# Mutating a minibinder against an oomycete SAS-6 domain protein

The target was the spindle assembly abnormal protein 6 (SAS-6) N-terminal domain-containing protein from Oomycota.

Target sequence: MPQQVGTLEAIKVKILILGDDADIHAVKVELSTESDLFFLYVHTCDVDAFHVMQDQQKLMIEFADYANVLIRMLNNCIKEPHNHLAVYLMQADGRARLDFIQNMEYKFVELLSVDFLRVTEDAIRQHISFRYNSMKSRLQVLQTRLHEVSSIVKTKNPSLLLQLQKTGSASNPSKSRYLTH

Starting binder: MSAAEVLRRYLARVKEEQAARGDGPVMPAMVLPLRDPDTGEPVGLYLWRKPVDEATLEELEAILRENGADR

In silico complex, binder last:
């Protein structure tokens, strides 16, 4: 079992602006992995929660800049991973915290802490179902478009359609009757 | 300062905070750049969930040095 602990898990960080373009009222951050559909954590920060965090952490940023600051801190961890460290601290009760740390020559500085909560299993099941149905719908649209393209090709260049079907394992359209009309 | 030394000191502080609050144990995970093995370009982030202790801190420092600015 020891070799599975610490396996690489690509994470997806999704930052959402909630509200209208002119009236942003919350920032939401979703942290998930594609390898574990039940790994889903959410941070939500409205204006009031931001002011509490701003005061507690002595932040020199405004709410309007918060999403961009989060993006910058994540990008710094990508660009300079030795100098900008990010640690995700998880508890069994579902609380979690993302800490951004700057490594300096003679000290380290905790720049920002972002609180997360794990999404309940029922909400995750609903999220997965929505994603599955969305992907199924997109596949149906693509299949429809492919059939439309194939119909155009059959009309204009039937030999090309046969050639494409040989390379792509597509169904044989030999029952087409377009030449009889 | 080395990343291993930073992490050692940071995690000691976290452990003291959790003990003082009476919270249960914390499971730390590092958020690291994910790189394309062919080009070396960053393509995202990954979560490295190995226990963070003296043995794994050396491995972590090597990963950070390979991907960091001191290259």
């Amino acid at each position: 079992m020891p070799q599975q602990v610490g396996t690489l898990e690509a994470i997806k960080v999704k930052i959402l602006i909630l509200g209208d373009d002119a009236d942003i009222h919350a920032v939401k951050v979703e942290l998930s992995t594609e390898s574990d559909l039940f790994f889903l954590y959410v941070h939500t920060c409205d204006v009031d929660a931001f002011h509490v965090m701003q005061d507690q952490q002595k932040l020199m940023i405004e709410f309007a800049d918060y999403a961009n600051v989060l993006i910058r801190m994540l990008n710094n961890c990508i660009k300079e991973p030795h100098n900008h460290l990010a640690v995700y601290l998880m508890q069994a009760d579902g609380r979690a915290r993302l800490d951004f740390i700057q490594n300096m020559e003679y000290k380290f500085v905790e720049l920002l802490s972002v609180d997360f909560l794990r999404v309940t299993e029922d909400a995750i099941r609903q999220h997965i179902s929505f994603r599955y149905n969305s992907m199924k719908s997109r596949l149906q649209v693509l299949q429809t478009r492919l059939h439309e393209v194939s119909s155009i090709v059959k009309t204009k260049n039937p030999s090309l359609l046969l050639q494409l079907q040989k390379t792509g394992s597509a169904s044989n359209p030999s029952k087409s009757r377009y030449l009889t009309h | 300062m080395s990343a291993a030394e930073v992490l050692r000191r940071y995690l000691a502080r976290v452990k003291e905070e959790q003990a003082a609050r009476g919270d249960g144990p914390v499971m730390p995970a590092m958020v690291l750049p994910l790189r394309d093995p062919d080009t070396g370009e960053p393509v995202g982030l990954y979560l490295w969930r190995k226990p963070v202790d003296e043995a794994t801190l050396e491995e972590l420092e090597a990963i950070l040095r390979e991907n960091g600015a001191d290259r």

None of these binders was made or tested; all structures and binding effects were predicted.

## 1. L47→H

After L47→H, the binder was predicted to bind more loosely. In the second strand, histidine kept leucine's backbone hydrogen bond to target E9 and its contact with F39, and also reached I11. Placing a polar ring among hydrophobic side chains may have been costly, and some packing disappeared elsewhere. The starting design remained the incumbent.

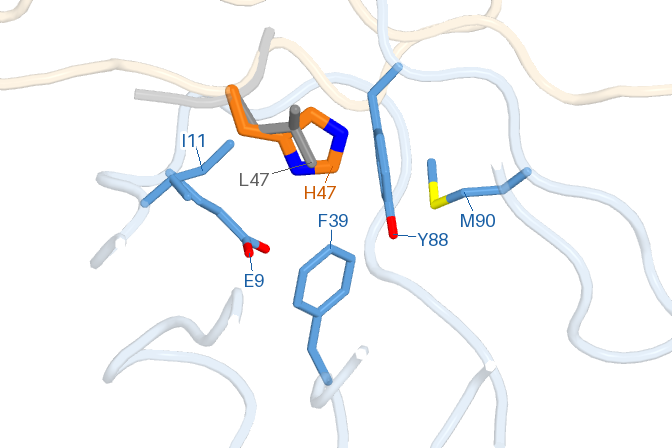
L47→H near target E9, I11 and F39, with the old side chain gray, the new one orange and target residues blue. These views use one predicted model apiece and draw its polar contacts as dashes; some don't hold up in repeat predictions, and the text doesn't count them.

## 2. R9→M/Y10→W

R9→M/Y10→W was expected to impair binding severely. In the first helix, methionine lay against target F108 as arginine had. Tryptophan retained tyrosine's hydrogen bond to target D99 and gained L89, but stopped packing against D99 and E110. The larger ring may have fitted poorly, although neither mutation was tried alone.

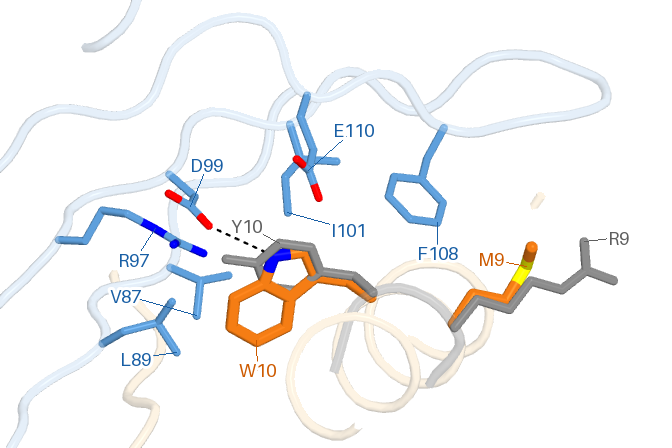
R9→M/Y10→W with target L89, D99, F108 and E110.

## 3. L7→K

This candidate carried L7→K. Predicted binding was greatly diminished. Leucine in the first helix had rested against target L85; with lysine, the binder could not be reliably placed on the target. A charge presumably suited this hydrophobic contact badly.

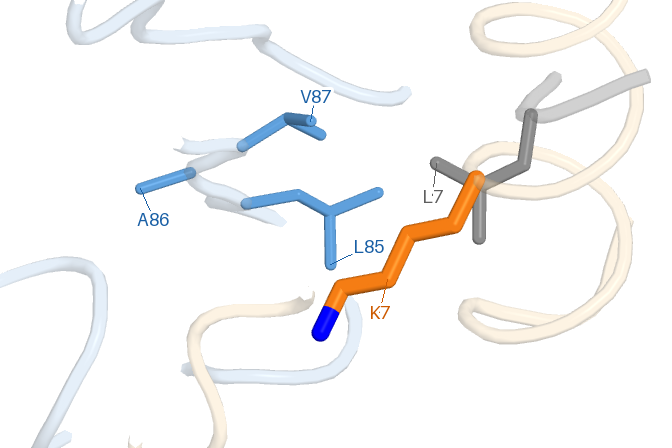
L7→K beside target L85, A86 and V87.

## 4. R49→I

After R49→I, the binder was expected to hold the target less tightly. Arginine in the second strand had formed a salt bridge with target E9 and leaned on F39. Isoleucine, shorter and uncharged, only grazed target Q4 through T7, so the lost interactions plausibly explained the decline.

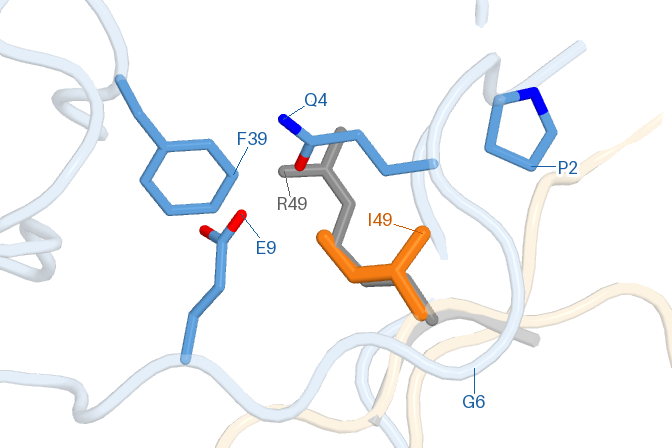
R49→I with target Q4, G6, E9 and F39.

## 5. M27→Y

M27→Y was predicted to improve binding, and this candidate became the incumbent. Methionine in the first strand had contributed a backbone hydrogen bond to target M90. Tyrosine preserved it and added packing against target M90 and Q91, suggesting that a broad ring covered this surface better than a flexible chain.

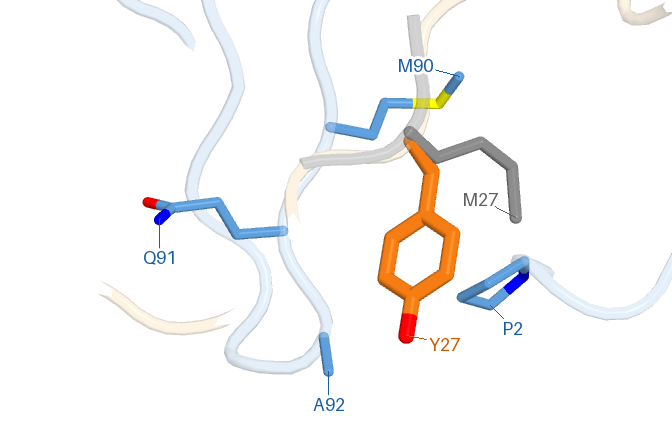
M27→Y near target M90, Q91 and A92.

## 6. Y27→F/R65→S

Next came Y27→F/R65→S. Predicted binding was essentially unaffected, and the incumbent stayed. Phenylalanine reproduced tyrosine's contacts with target M90 and Q91, implying that the hydroxyl was dispensable. Binder R65, in the second helix, had only brushed target H82, so little was surrendered when serine made no lasting contact.

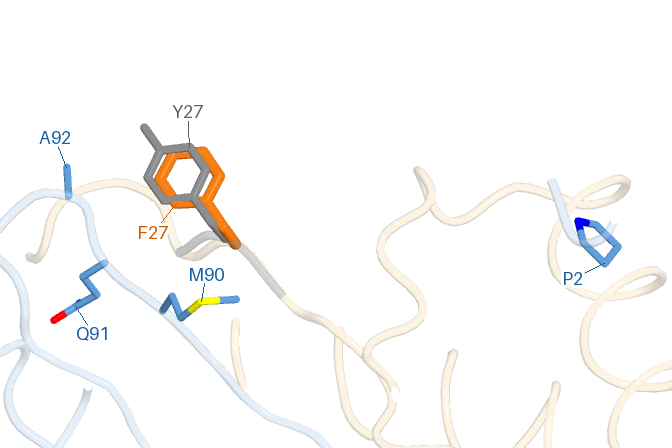
Y27→F beside target M90, Q91 and A92.

## 7. Y27→L/L34→E

After Y27→L/L34→E, the binder was predicted to bind far more loosely. Leucine kept the backbone bond to target M90 but lacked the ring's packing against M90 and Q91. Farther along the first strand, binder L34 had touched target L8, whereas glutamate scarcely reached A10. The missing ring, the new charge or both could have been responsible.

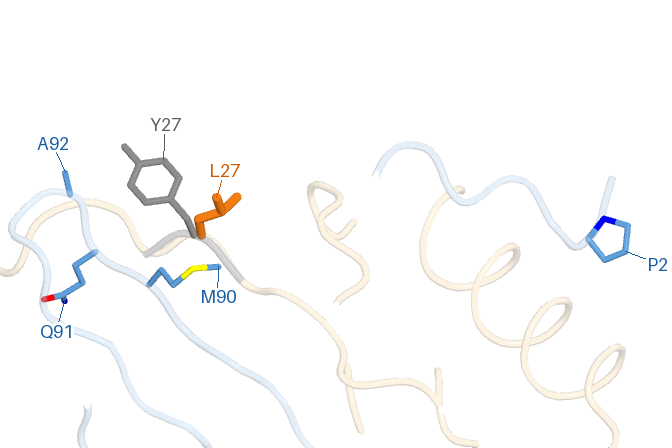
Y27→L with target M90, Q91 and A92.

## 8. Y46→E

Y46→E was expected to impair binding. Tyrosine in the second strand had spanned target L8, E9 and A10, while glutamate met only L8. The smaller footprint may have mattered, as may the cost of holding a charge against leucine and near an acidic residue.

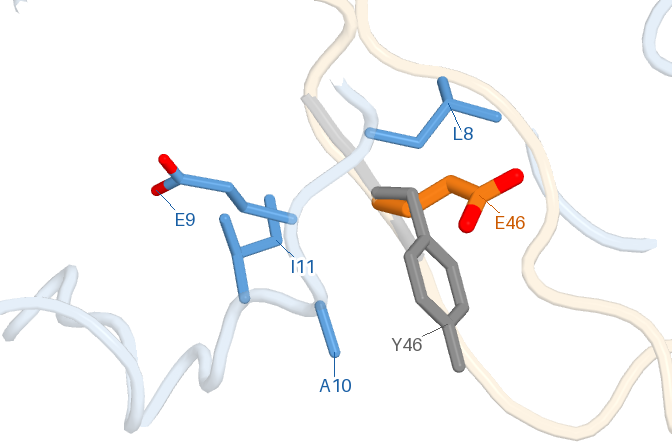
Y46→E alongside target L8, E9 and A10.

## 9. Y10→F/K50→R

Here Y10→F/K50→R was examined. Modelled binding was diminished. Phenylalanine kept tyrosine's packing and added target V87 and L89, but had no hydroxyl to bond with D99. In a binder loop, arginine met target T7 where lysine had skimmed V5 and G6. The lost hydrogen bond was a plausible cause, though its effect was not isolated.

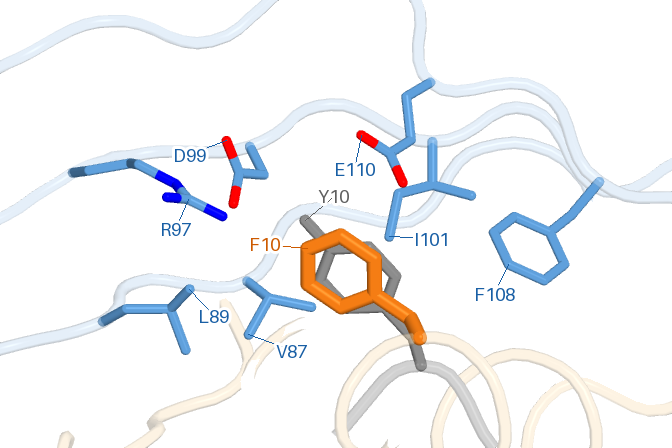
Y10→F among target V87, L89, D99, I101 and F108.

## 10. L32→D/P33→K

After L32→D/P33→K, predicted binding was much weaker, and no dependable arrangement of the complex emerged. Binder P33 had nestled against target I78 and P81, while binder L32 had hardly touched target L8. Introducing charges and removing a rigid proline may have disturbed both the first strand and its nonpolar contacts.

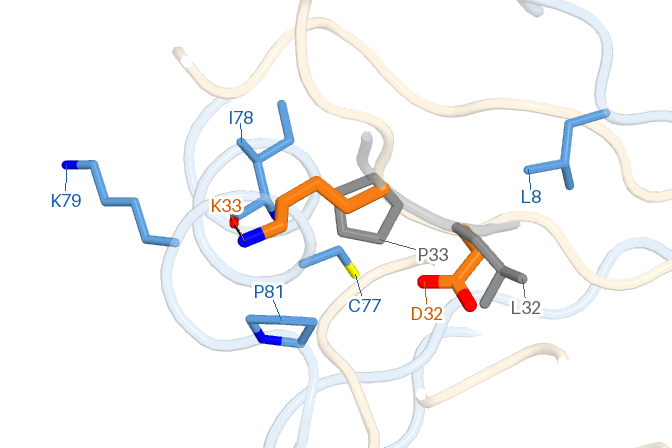
L32→D/P33→K with target L8, I78 and P81.

## 11. P28→V/R35→M

P28→V/R35→M was predicted to weaken binding greatly. In the first strand, valine settled against target L89, which proline had only grazed. Methionine, however, could not replace arginine's hydrogen bond to the backbone of target I78. Losing that bond or proline's rigidity may have outweighed the gains, which included contacts from binder W48 to target G6 and T7.

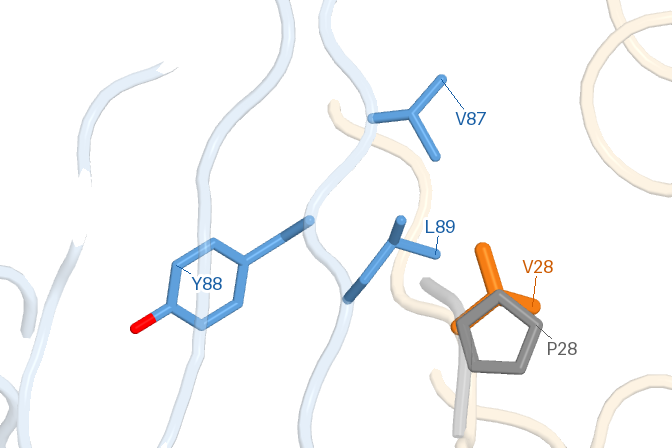
P28→V near target V87, Y88 and L89.

## 12. L47→V

This candidate introduced L47→V. Predicted binding fell sharply. Valine retained the backbone bond to target E9 and contact with I11, but no longer reached F39; binder L45 also lost its packing against target I11. Together with the histidine result, this suggested that the site needed both reach and hydrophobicity.

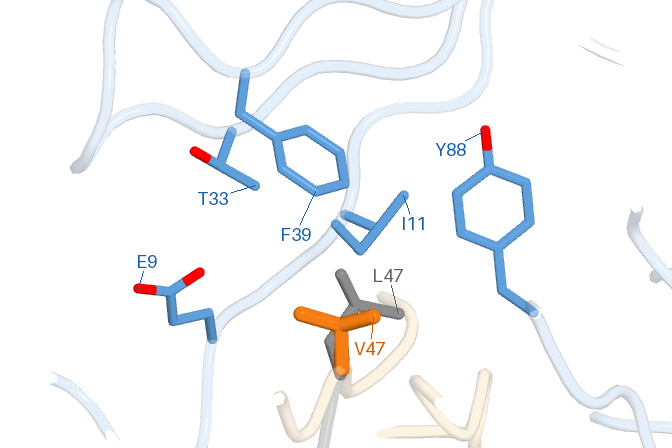
L47→V with target E9, I11 and F39.

## 13. V26→N/Y46→K

After V26→N/Y46→K, the binder was expected to bind less tightly. Asparagine preserved valine's loop contact with target L89, though with a more polar group. Lysine, like glutamate earlier, kept target L8 but relinquished E9 and A10. Either charge may have been unwelcome at binder position 46, although V26→N could have contributed here.

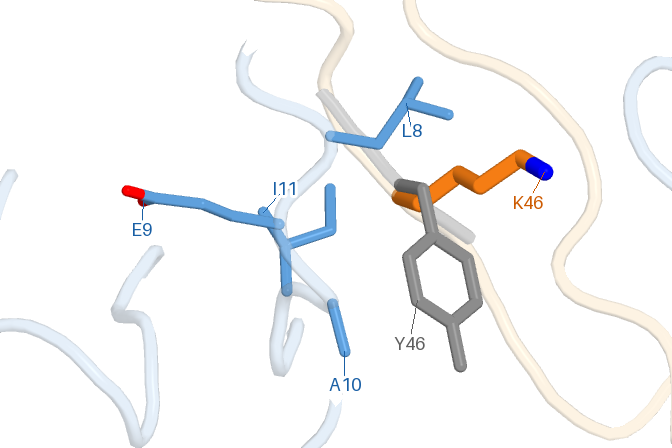
Y46→K beside target L8, E9 and A10.

## 14. A3→V/M30→K

A3→V/M30→K was predicted to impair binding severely. Valine in the first helix touched target H82 and L85 just as alanine had. In the first strand, lysine exchanged methionine's contact with target V87 for L85, and binder L7 lost its hold on L85. Charge in this hydrophobic patch seemed the likelier cause, but the mutations were not separated.

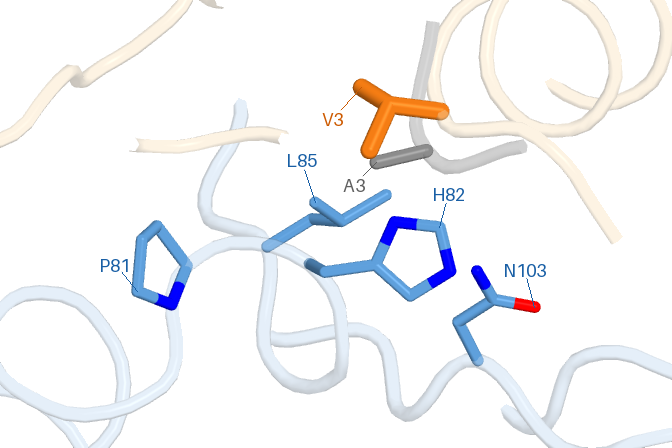
A3→V near target H82 and L85.

## 15. M30→I/Y46→S

Here M30→I/Y46→S was examined. Predicted binding was enhanced, and both mutations joined Y27 in the incumbent. Isoleucine, whose branched shape suits strands, maintained methionine's contact with target V87. Serine touched only target L8, as the charged replacements had, so tyrosine's wider footprint was apparently not essential. Binder L34 shifted from target L8 to A10, binder L47 gained target Y88, and binder R49 lost its salt bridge. These mixed changes did not reveal which mutation helped.

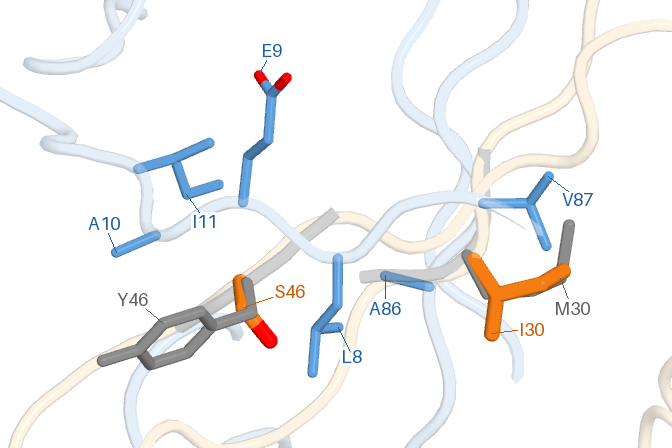
M30→I/Y46→S with target L8, E9, A10 and V87.

## 16. N67→H/A69→V

After N67→H/A69→V, the binder was predicted to bind more tightly, and it became the incumbent. Histidine in the second helix rested against target L8, which asparagine had scarcely reached. In the following loop, valine kept alanine's contact with target P81 and added a backbone hydrogen bond to H82; binder D70 also bonded to H82. These additions plausibly outweighed packing lost elsewhere, though neither mutation could be credited alone.

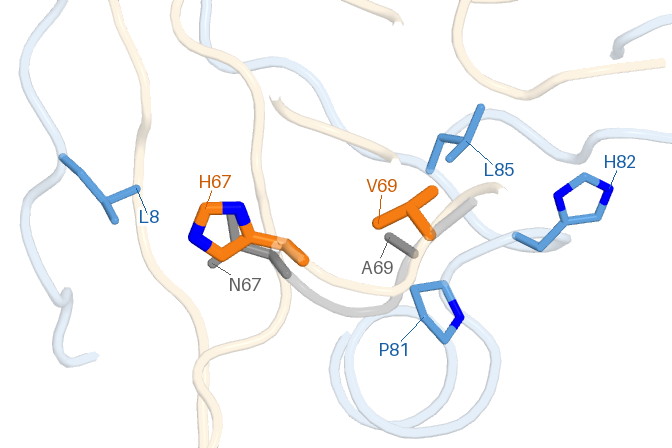
N67→H/A69→V near target L8, P81 and H82.

## What the target favored

The best design carried M27→Y/M30→I/Y46→S/N67→H/A69→V. It was predicted to bind far better than the starting binder, with a confidently modelled interface.

Its sequence: MSAAEVLRRYLARVKEEQAARGDGPVYPAIVLPLRDPDTGEPVGLSLWRKPVDEATLEELEAILREHGVDR

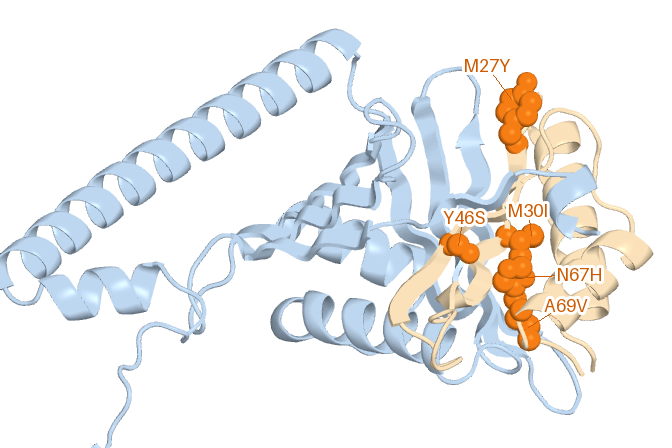
The whole complex, with the target pale blue, the binder pale orange and the mutated side chains as orange spheres.

The predictions favored a binder that paired backbones with two target strands: binder Y27, A29 and V31 with target M90, Y88 and A86, and binder L45, L47 and R49 with target I11, E9 and T7.

On that framework, they favored an aromatic ring at binder position 27, hydrophobic residues at 7 and 30 facing target L85 and V87, and leucine at 47 reaching target I11 and F39. Binder Y10 combined ring packing with a hydrogen bond to target D99. Small, neutral serine was accommodated at binder position 46 alongside I30, while H67 and V69 together extended contact around target L8, P81 and H82.

The predictions argued against lysine at binder position 7, glutamate at 46, a shorter or polar residue at 47, and isoleucine in place of R49. Less certainly, because the evidence came from paired mutations, they discouraged replacing binder Y10, P28 or R35, or adding charge at positions 30 and 32–34.